# Recognition of a zinc-ribbon domain-containing protein by an antibody Fv

The target, a zinc-ribbon domain-containing protein: MFIIWGTRPLTKNFGTTSQALTCRHCNNTSYFNIVSHKIWFTLYFIPIFPIEIERKIECPICEYGYSVKKEQFREILKEEGIGV

The starting Fv, numbered sequentially along each chain: VH: QVQLQQSGAELVRPGTSVKMSCKAAGYTSSYIRLGWIKQRPGHGLEWIGDILPLLELINYNEKFKVKATLTADTSSVTAYMQLSSLTSEDSAIYYCTRITLKSSDYWGQGTLVTVSA VL: DIVMTQSPSSLAMSVGQKVTLSCKSSQSLFLSKYNKDVLAWYQQKPGQSPKMLVYFASNRDSGVPDRFIGSGSGTDFTLTISSVQAEDLADYFCQQTLQFPYTFGAGTKLELK

Co-folded model of the target and the binder:
Amino acid sequence: MFIIWGTRPLTKNFGTTSQALTCRHCNNTSYFNIVSHKIWFTLYFIPIFPIEIERKIECPICEYGYSVKKEQFREILKEEGIGV
Amino acid sequence: QVQLQQSGAELVRPGTSVKMSCKAAGYTSSYIRLGWIKQRPGHGLEWIGDILPLLELINYNEKFKVKATLTADTSSVTAYMQLSSLTSEDSAIYYCTRITLKSSDYWGQGTLVTVSA
Amino acid sequence: DIVMTQSPSSLAMSVGQKVTLSCKSSQSLFLSKYNKDVLAWYQQKPGQSPKMLVYFASNRDSGVPDRFIGSGSGTDFTLTISSVQAEDLADYFCQQTLQFPYTFGAGTKLELK
């Protein structure tokens, strides 16, 4: 019996901030991405469940960003008018 | 409904510092961008800078970068502005405002700073 | 910095007259991401904080009377008060929020004749 397992990264981009923000790392002004980064456990190349979830507001240029808790991320989506 | 509550008027001497506050009341989200505006009689309105505490982002108008220091307390949703080395040119009303894509849609009542010898 | 130029600096009018206020920017205020001009109009009565009347050049803020009409695009903007009321006597100023630092016009003072 041969079992194939692995991991697969999945990034969901929920949109950007409505206003341009100045990144303190690269000093460029841009619309920050509102993203979740998930790592999925796969079995026979099929995603089964997430093993890691990170929620970030990040600069699109240097990818520097701010990890936020699930509750804060939900509030940010609400304030930016972004649906689930 | 958002209300921005600013600290009371200040009468201070030249060369000193003053720190004023702006609290977002009736607002449950800590994701808020707050700006500061100077108004002198006969001189119109000047944007000093703004702060987004949740992301620790601060923007300063270059004209005010040495004069003003912006800080905040995210848990109380309160922004602070400190003005240093006060002169008579710093005598003004200072407004706090919420800034969104719809510009400055809520304003505090203003903090009058009077610098007098 | 984007320079905002308002005219006239002051204006005396009778109740019921039509008023047109001008605001011109030194460069276009068009934001292609939203297909909107990022220009706001504010009213400030003596001893009070400014109040937003119009955002995106032409969108009235909630609770603002229909007599306040924002128009224009690019670099040329107007605020029209179709029939001035006594309570409309105030200072009016425009603001751009396209490019930091955000800048204001010098204002137009509206007075009763």
């Amino acid at each position: 019996m041969f079992i194939i397992w692995g991991t697969r990264p999945l990034t969901k981009n929920f949109g950007t901030t409505s206003q341009a923000l100045t990144c303190r790392h690269c000093n460029n002004t841009s619309y920050f991405n509102i993203v979740s980064h998930k790592i999925w456990f796969t079995l026979y190349f099929i995603p089964i469940f997430p093993i890691e979830i990170e929620r970030k507001i990040e600069c699109p240029i240097c990818e520097y960003g701010y990890s936020v808790k699930k509750e804060q991320f939900r509030e940010i989506l609400k304030e930016e008018g972004i649906g689930v | 409904q958002v209300q921005l509550q600013q600290s009371g008027a200040e009468l201070v001497r030249p060369g000193t510092s003053v720190k004023m506050s702006c609290k977002a009341a009736g607002y449950t989200s800590s994701y808020i961008r707050l700006g500061w505006i100077k108004q002198r009689p006969g001189h119109g309105l000047e944007w000093i800078g703004d702060i987004l505490p949740l992301l620790e982002l601060i923007n300063y108008n270059e004209k005010f970068k040495v004069k003003a220091t912006l800080t905040a307390d995210t848990s109380s949703v309160t922004a602070y502005m400190q003005l240093s080395s006060l002169t008579s040119e710093d005598s003004a009303i200072y407004y706090c405002t919420r800034i969104t894509l719809k510009s400055s849609d809520y304003w505090g009542q203003g903090t009058l700073v009077t610098v007098s010898a | 910095d984007i320079v905002m130029t308002q005219s006239p600096s002051s204006l005396a009018m009778s109740v019921g007259q039509k008023v047109t206020l001008s605001c011109k920017s030194s460069q276009s205020l068009f934001l292609s991401k939203y297909n909107k001009d990022v220009l706001a109009w504010y009213q400030q009565k003596p001893g009070q904080s400014p109040k937003m009347l119009v955002y995106f050049a032409s969108n009235r803020d909630s609770g603002v009377p229909d007599r306040f009409i924002g128009s224009g695009s690019g670099t040329d903007f107007t605020l029209t008060i179709s029939s001035v009321q006594a309570e409309d006597l105030a200072d009016y100023f425009c603001q751009q929020t396209l490019q930091f630092p955000y800048t204001f016009g010098a204002g137009t003072k509206l007075e009763l004749k």

All structures and binding effects described here came from computed models of the complex, not from measurement.

## The target's helix and the loop around Ser18

The first mutant combined heavy-chain proline in place of Tyr31, phenylalanine in place of Leu52 and isoleucine in place of Leu101 with light-chain arginine in place of Lys33. Its predicted affinity was far lower than that of the starting template. Heavy-chain Tyr31 had lain against Ile76, Glu79 and Glu80 of a target helix and hydrogen-bonded to Glu80, while Leu52 had rested on target Leu21. The mutant could not be placed reliably, and no single mutation could be blamed.

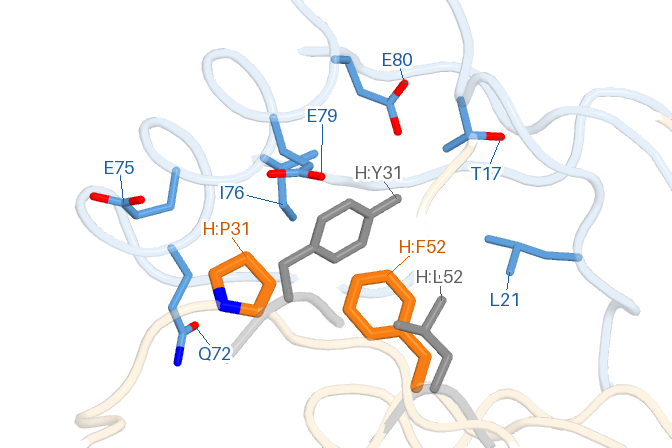
Heavy-chain proline in place of Tyr31 and phenylalanine in place of Leu52 near target Leu21, Ile76, Glu79 and Glu80, with old side chains gray, new ones orange and target residues blue. Dashes in these pictures mark polar contacts in a single prediction; the description keeps to bonds found in a majority of the models.

With heavy-chain phenylalanine in place of Tyr31 and leucine in place of Ile99, plus light-chain isoleucine in place of Leu31 and histidine in place of Lys33, the Fv was predicted to be a far inferior binder. Again no dependable complex emerged. Phenylalanine lacks the hydroxyl suited to bonding target Glu80, but the accompanying mutations obscured its role.

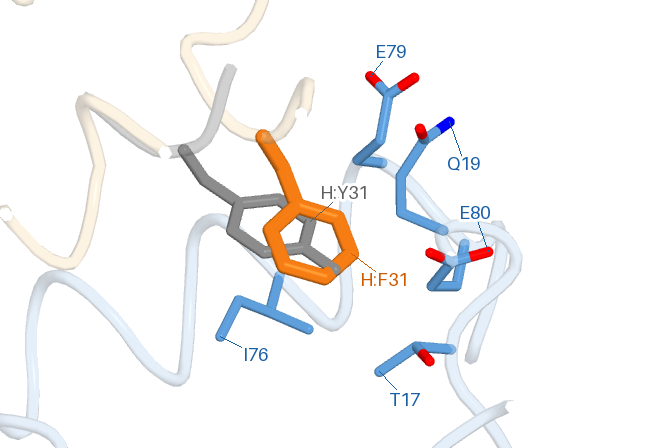
Heavy-chain phenylalanine in place of Tyr31, near target Ile76, Glu79 and Glu80.

Given phenylalanine in place of heavy-chain Leu101, predicted binding dropped. The CDR-H3 leucine had grazed target Ser18 and Gln19, and the ring only brushed Ser18. Despite gains elsewhere, light-chain Tyr34 lost its hydrogen bond to the Ser18 backbone, suggesting that extra bulk unsettled this polar loop's contacts.

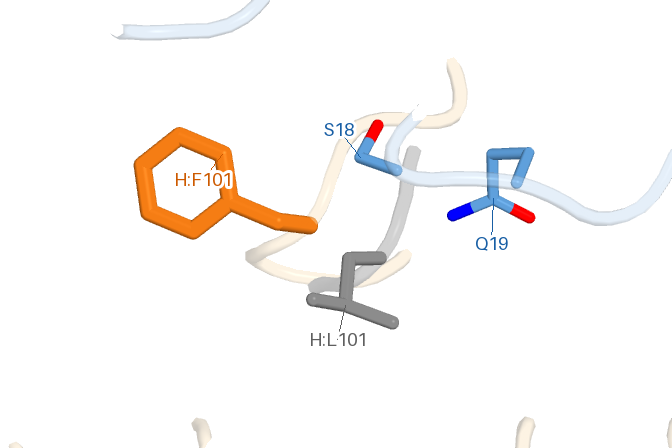
Heavy-chain phenylalanine in place of Leu101, beside target Ser18 and Gln19.

Phenylalanine in place of light-chain Leu31 was evaluated next, and the mutant was predicted to bind about as tightly as the template. The CDR-L1 ring settled against target Tyr31, which leucine had scarcely reached. However, light-chain Lys33 lost its packing on that tyrosine and light-chain Tyr34 its bond to target Ser18, so gains and losses may have cancelled. Leucine was kept.

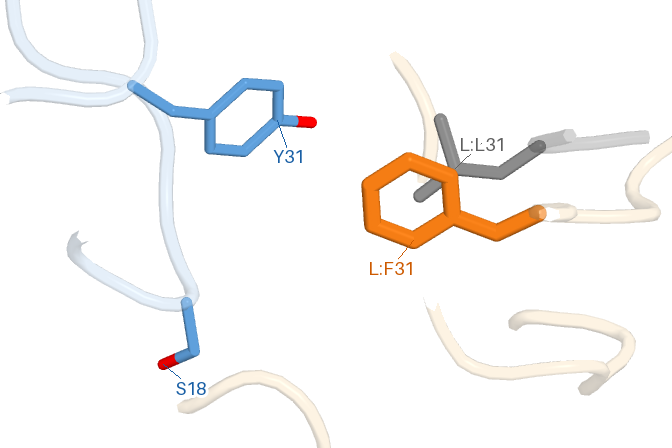
Light-chain phenylalanine in place of Leu31, with target Ser18 and Tyr31.

The mutant with isoleucine in place of light-chain Leu31 had lower predicted affinity than the template. A faint contact with target Tyr31 gave way to one with Thr29. Heavy-chain Leu55 also left target Tyr66, and heavy-chain Thr100 lost its backbone bond to target Gln19. Branching near the backbone may have altered how the Fv sat.

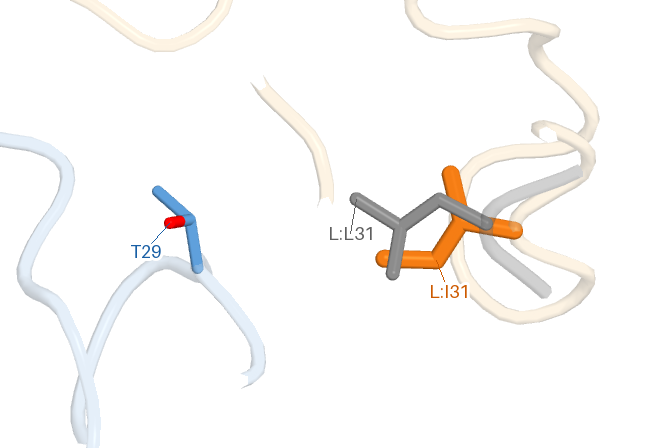
Light-chain isoleucine in place of Leu31 near target Thr29, with the old binder laid onto the new pose.

With asparagine in place of heavy-chain Leu101, the Fv was a superior binder in the prediction and became the template. Asparagine fitted against target Ser18, which leucine had only skimmed, and the backbone bond to target Gln19 passed from heavy-chain Thr100 to Ile99. A compact amide probably suited this polar loop better than leucine or phenylalanine.

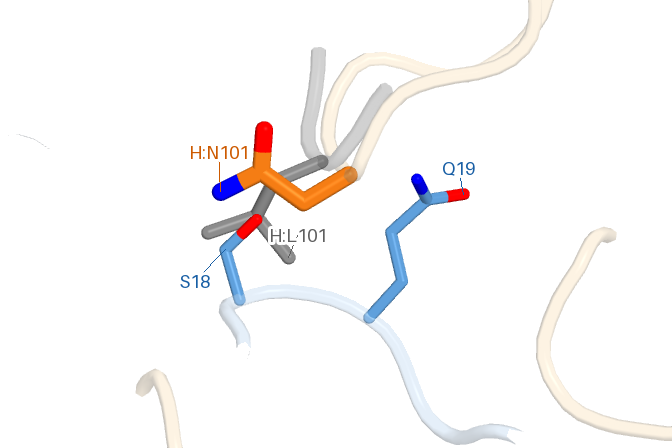
Heavy-chain asparagine in place of Leu101, beside target Ser18 and Gln19.

## The target's surface from Thr16 to Tyr31

Modelled binding fell sharply given leucine in place of light-chain Lys33. Lysine had hydrogen-bonded to target Thr16 while lying against target Tyr31. Leucine packed on target Ser30 and Tyr31 but could not supply the bond, and contacts to target Ser18 from heavy-chain Asn101 and light-chain Tyr34 were also lost. Nonpolar contact alone seemed insufficient here.

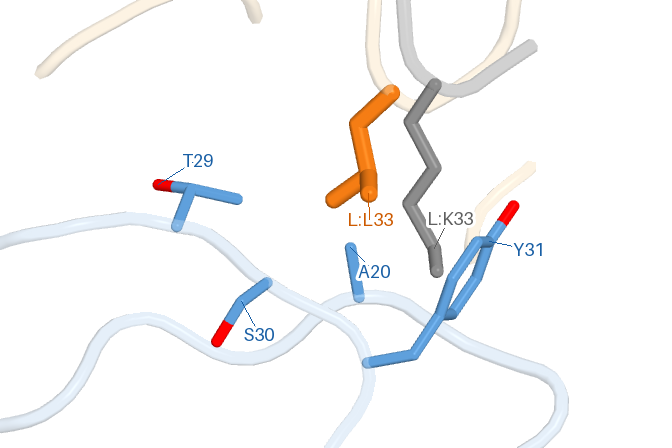
Light-chain leucine in place of Lys33 near target Ser30 and Tyr31, with the old binder laid onto the new pose.

Next came glycine in place of heavy-chain Asn59, which made a looser predicted binder than the template. The CDR-H2 asparagine had hydrogen-bonded to Thr22 on a target strand. Glycine made no lasting contact, and a new bond from heavy-chain Arg33 to the target Ala20 backbone apparently did not compensate.

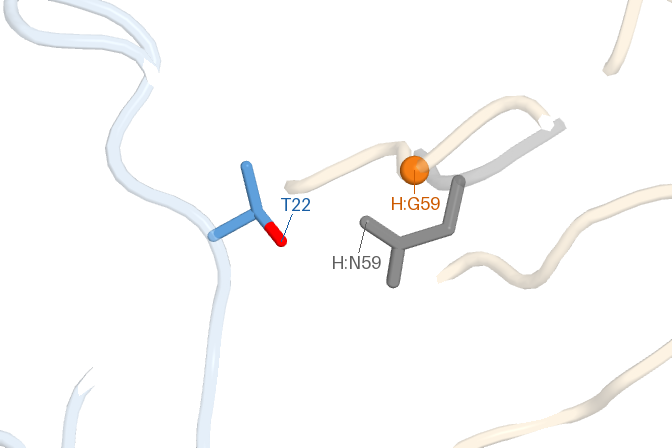
Heavy-chain glycine in place of Asn59, near target Thr22.

For methionine in place of heavy-chain Asn59, predicted affinity was far below the template's. Methionine touched target Thr22 without hydrogen-bonding to it, and heavy-chain Leu52 came off target Leu21. Together with the glycine result, this suggested that the site needed a polar partner and that filling the space was not enough.

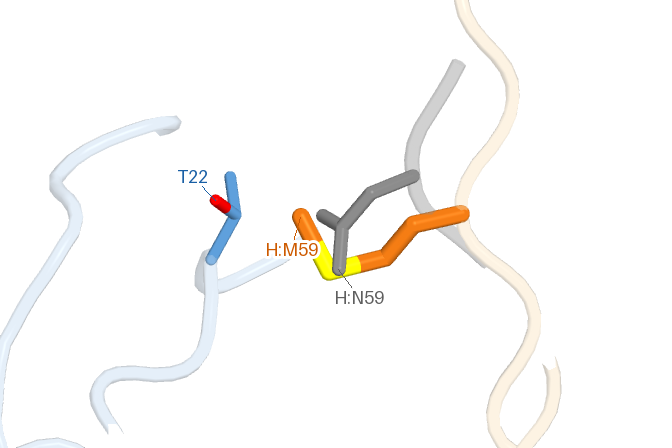
Heavy-chain methionine in place of Asn59, near target Thr22.

With valine in place of heavy-chain Arg33, the model indicated a superior binder, which became the template. This CDR-H1 position traded a hydrogen bond to target Gln19 for packing against it. Heavy-chain Asn59 gained bonds to the backbone of target Ala20 and Thr22, and heavy-chain Leu55 a backbone bond to target Arg24, although heavy-chain Ile99 lost its bond to Gln19 and Asn101 its packing on Ser18. Removing the long arginine may have let CDR-H2 settle closer.

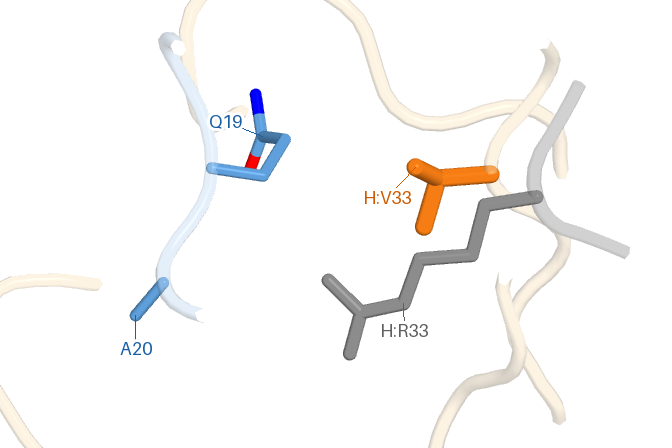
Heavy-chain valine in place of Arg33, with target Gln19 and Ala20.

Given methionine in place of light-chain Lys33, expected binding dropped steeply. In this template, lysine bonded to target Thr16 and the Thr17 backbone and lay against Ser18 and Tyr31. Methionine retained only the Tyr31 contact. Because it approaches lysine in length, the missing charged amine was the likely cause.

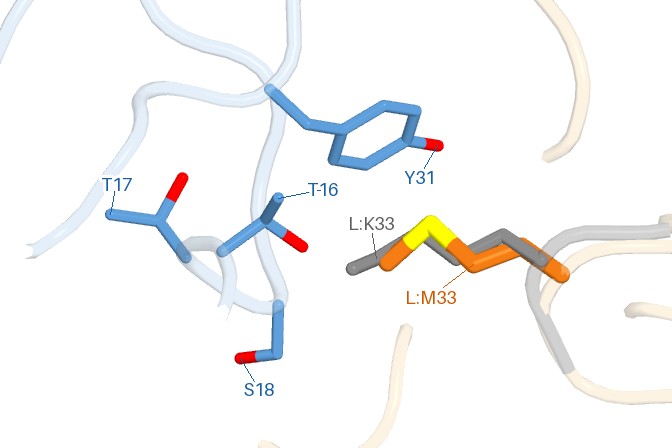
Light-chain methionine in place of Lys33, with target Thr16, Thr17, Ser18 and Tyr31.

## CDR-H2 and the edge of the interface

The next mutant carried heavy-chain asparagine in place of Val33, aspartate in place of Leu57 and serine in place of Asn101, with light-chain valine in place of Leu31. It was predicted to bind far more loosely than the template. Leu57 had covered target Leu21, Arg24 and Tyr66; aspartate added a hydrogen bond to Tyr66 but lost Arg24. The other new side chains hardly reached the target, and heavy-chain Leu52 left Leu21. Placing a charge against a largely hydrophobic patch may have been costly, though this was not tested alone.

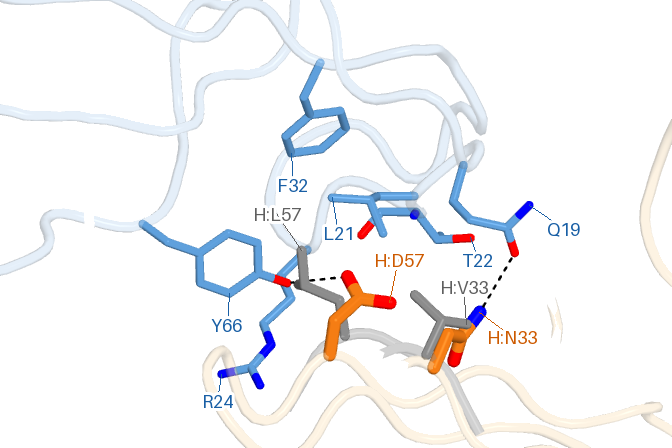
Heavy-chain aspartate in place of Leu57 and asparagine in place of Val33, with target Gln19, Leu21, Arg24 and Tyr66.

Alanine in place of heavy-chain Leu54 gave lower computed affinity than the template. Leucine had packed on Gln72 and Ile76 of the target helix, whereas alanine just grazed Gln72. Heavy-chain Ser29 and Ser30 also lost contacts with that helix, and Leu55 with target Tyr66, so the leucine's bulk probably helped seat its neighbours.

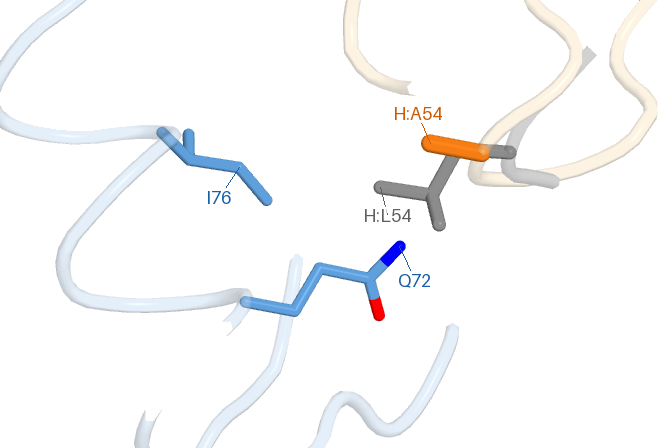
Heavy-chain alanine in place of Leu54, beside target Gln72 and Ile76.

With valine in place of light-chain Leu98, the Fv was predicted to be a roughly equivalent binder, and the template was retained. Neither side chain at this CDR-L3 position made a persistent target contact. Heavy-chain CDR-H3 exchanged some contacts for others, with no evident net effect.

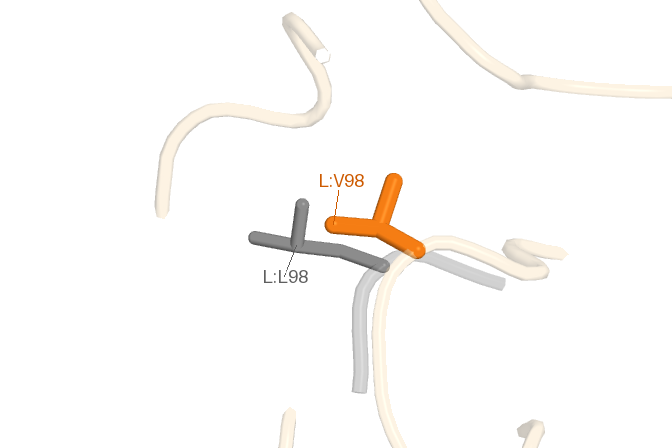
Light-chain valine in place of Leu98, with no target residue close enough to be drawn.

## The helix glutamates and the light-chain contacts

Predicted binding dropped greatly given threonine in place of heavy-chain Tyr31. No reliable arrangement of the complex was found. Threonine has a hydroxyl but is presumably too short to cover target Ile76, Glu79 and Glu80 and bond to Glu80. This lone mutation supported a central role for the tyrosine.

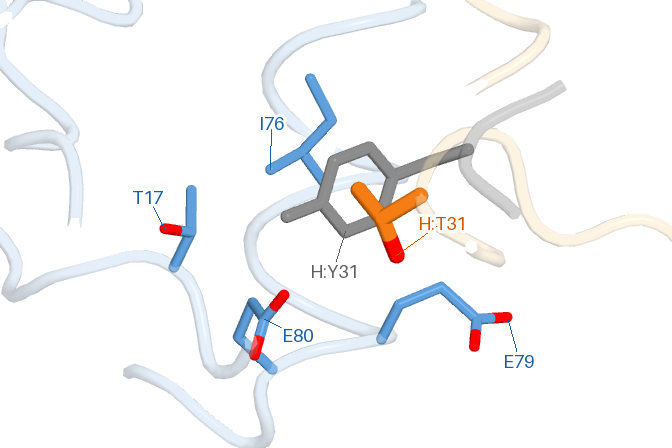
Heavy-chain threonine in place of Tyr31, near target Ile76, Glu79 and Glu80.

Heavy-chain threonine in place of Ser30 and arginine in place of Thr100 were evaluated together with light-chain phenylalanine in place of Tyr34 and leucine in place of Phe100. The result was a tighter predicted binder and became the template. Heavy-chain Arg100 formed a salt bridge with target Glu79, where threonine had merely brushed Gln19. Heavy-chain Thr30 kept serine's bond to target Glu75 and added one involving backbone. Light-chain Phe34 gave up the hydrogen bond to target Ser18 but packed on both Ser18 and Tyr31, while light-chain Leu100 preserved contact with target Thr29. A positive charge plausibly suited the acidic helix, but the credit could not be divided among the mutations.

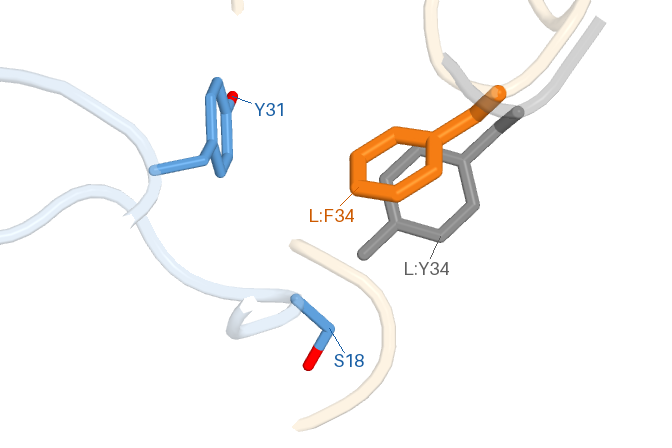
Light-chain phenylalanine in place of Tyr34, with target Ser18 and Tyr31.

The mutant with asparagine in place of light-chain Lys33 had far lower predicted affinity than the template. Lysine's bond to target Thr16 vanished; asparagine instead bonded to the target Tyr31 backbone and touched Pro60. The Fv shifted, and heavy-chain Leu52 and Leu54 lost their hold on target Leu21 and Ile76. Polarity without lysine's reach and charge appeared inadequate.

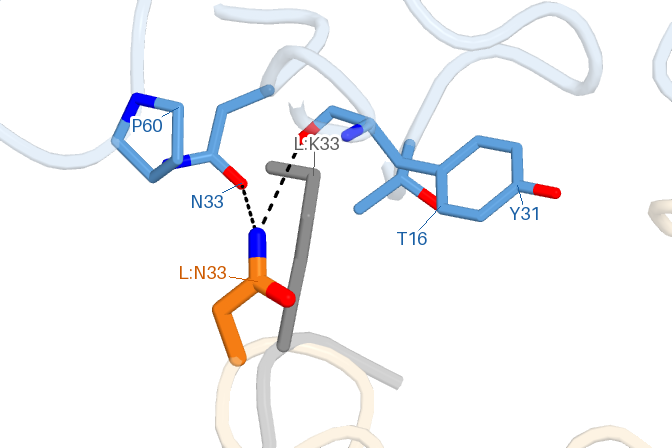
Light-chain asparagine in place of Lys33 near target Thr16, Tyr31 and Pro60, with the old binder laid onto the new pose.

With heavy-chain aspartate in place of Tyr31, alanine in place of Leu54 and isoleucine in place of Asn59, plus light-chain glycine in place of Leu100, the Fv was predicted to be a far inferior binder. It could not be positioned with confidence. All the original residues had contacted the target, and aspartate might have been repelled by the helix glutamates, but the individual effects were inseparable.

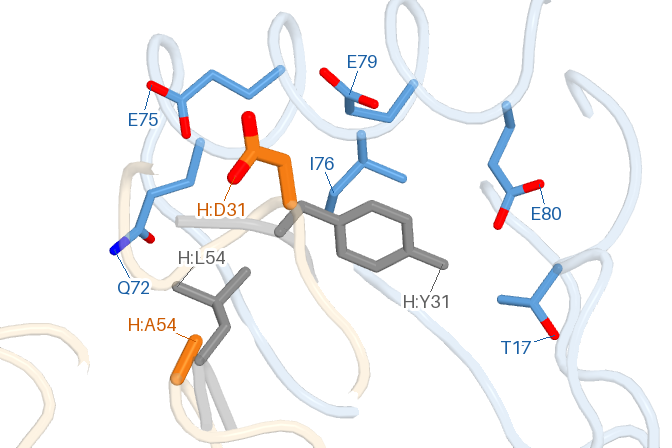
Heavy-chain aspartate in place of Tyr31 and alanine in place of Leu54 near target Gln72, Ile76, Glu79 and Glu80, with the mutant laid onto the earlier design's pose.

## The whole interface

The best design carried heavy-chain Thr30, Val33, Arg100 and Asn101 with light-chain Phe34 and Leu100. It was predicted to bind far better than the starting Fv, with a confidently modelled interface.

Its sequence: VH: QVQLQQSGAELVRPGTSVKMSCKAAGYTSTYIVLGWIKQRPGHGLEWIGDILPLLELINYNEKFKVKATLTADTSSVTAYMQLSSLTSEDSAIYYCTRIRNKSSDYWGQGTLVTVSA VL: DIVMTQSPSSLAMSVGQKVTLSCKSSQSLFLSKFNKDVLAWYQQKPGQSPKMLVYFASNRDSGVPDRFIGSGSGTDFTLTISSVQAEDLADYFCQQTLQLPYTFGAGTKLELK

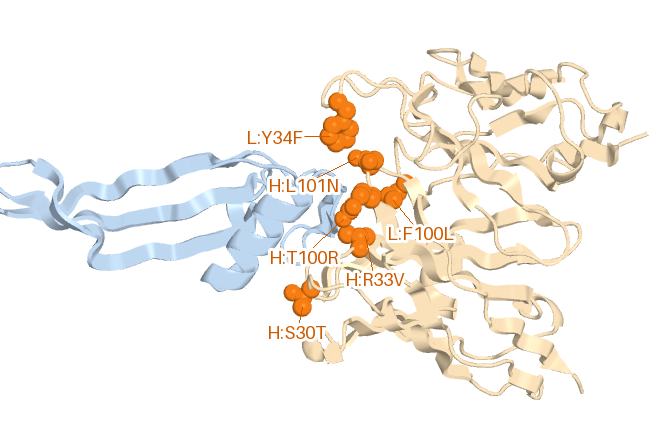
The final complex, with the target pale blue, the binder pale orange and side chains that differ from the start as orange spheres.

Against the target helix, the predictions favored tyrosine at heavy-chain 31 and a sizeable hydrophobic residue at heavy-chain 54. Heavy-chain Thr30 and Arg100 complemented the helix glutamates, though they were tested only within a group. Around target Leu21 and Tyr66, the favored design kept heavy-chain leucines at 52, 55 and 57.

Along the target's polar stretch from Thr16 to Thr22, the models favored lysine at light-chain 33, the hydrogen-bonding asparagine at heavy-chain 59, a small nonpolar valine at heavy-chain 33 and a compact amide at heavy-chain 101. They disfavored replacing heavy-chain Tyr31 or light-chain Lys33, shortening heavy-chain Leu54, removing the amide of heavy-chain Asn59, and placing phenylalanine at heavy-chain 101 or isoleucine at light-chain 31.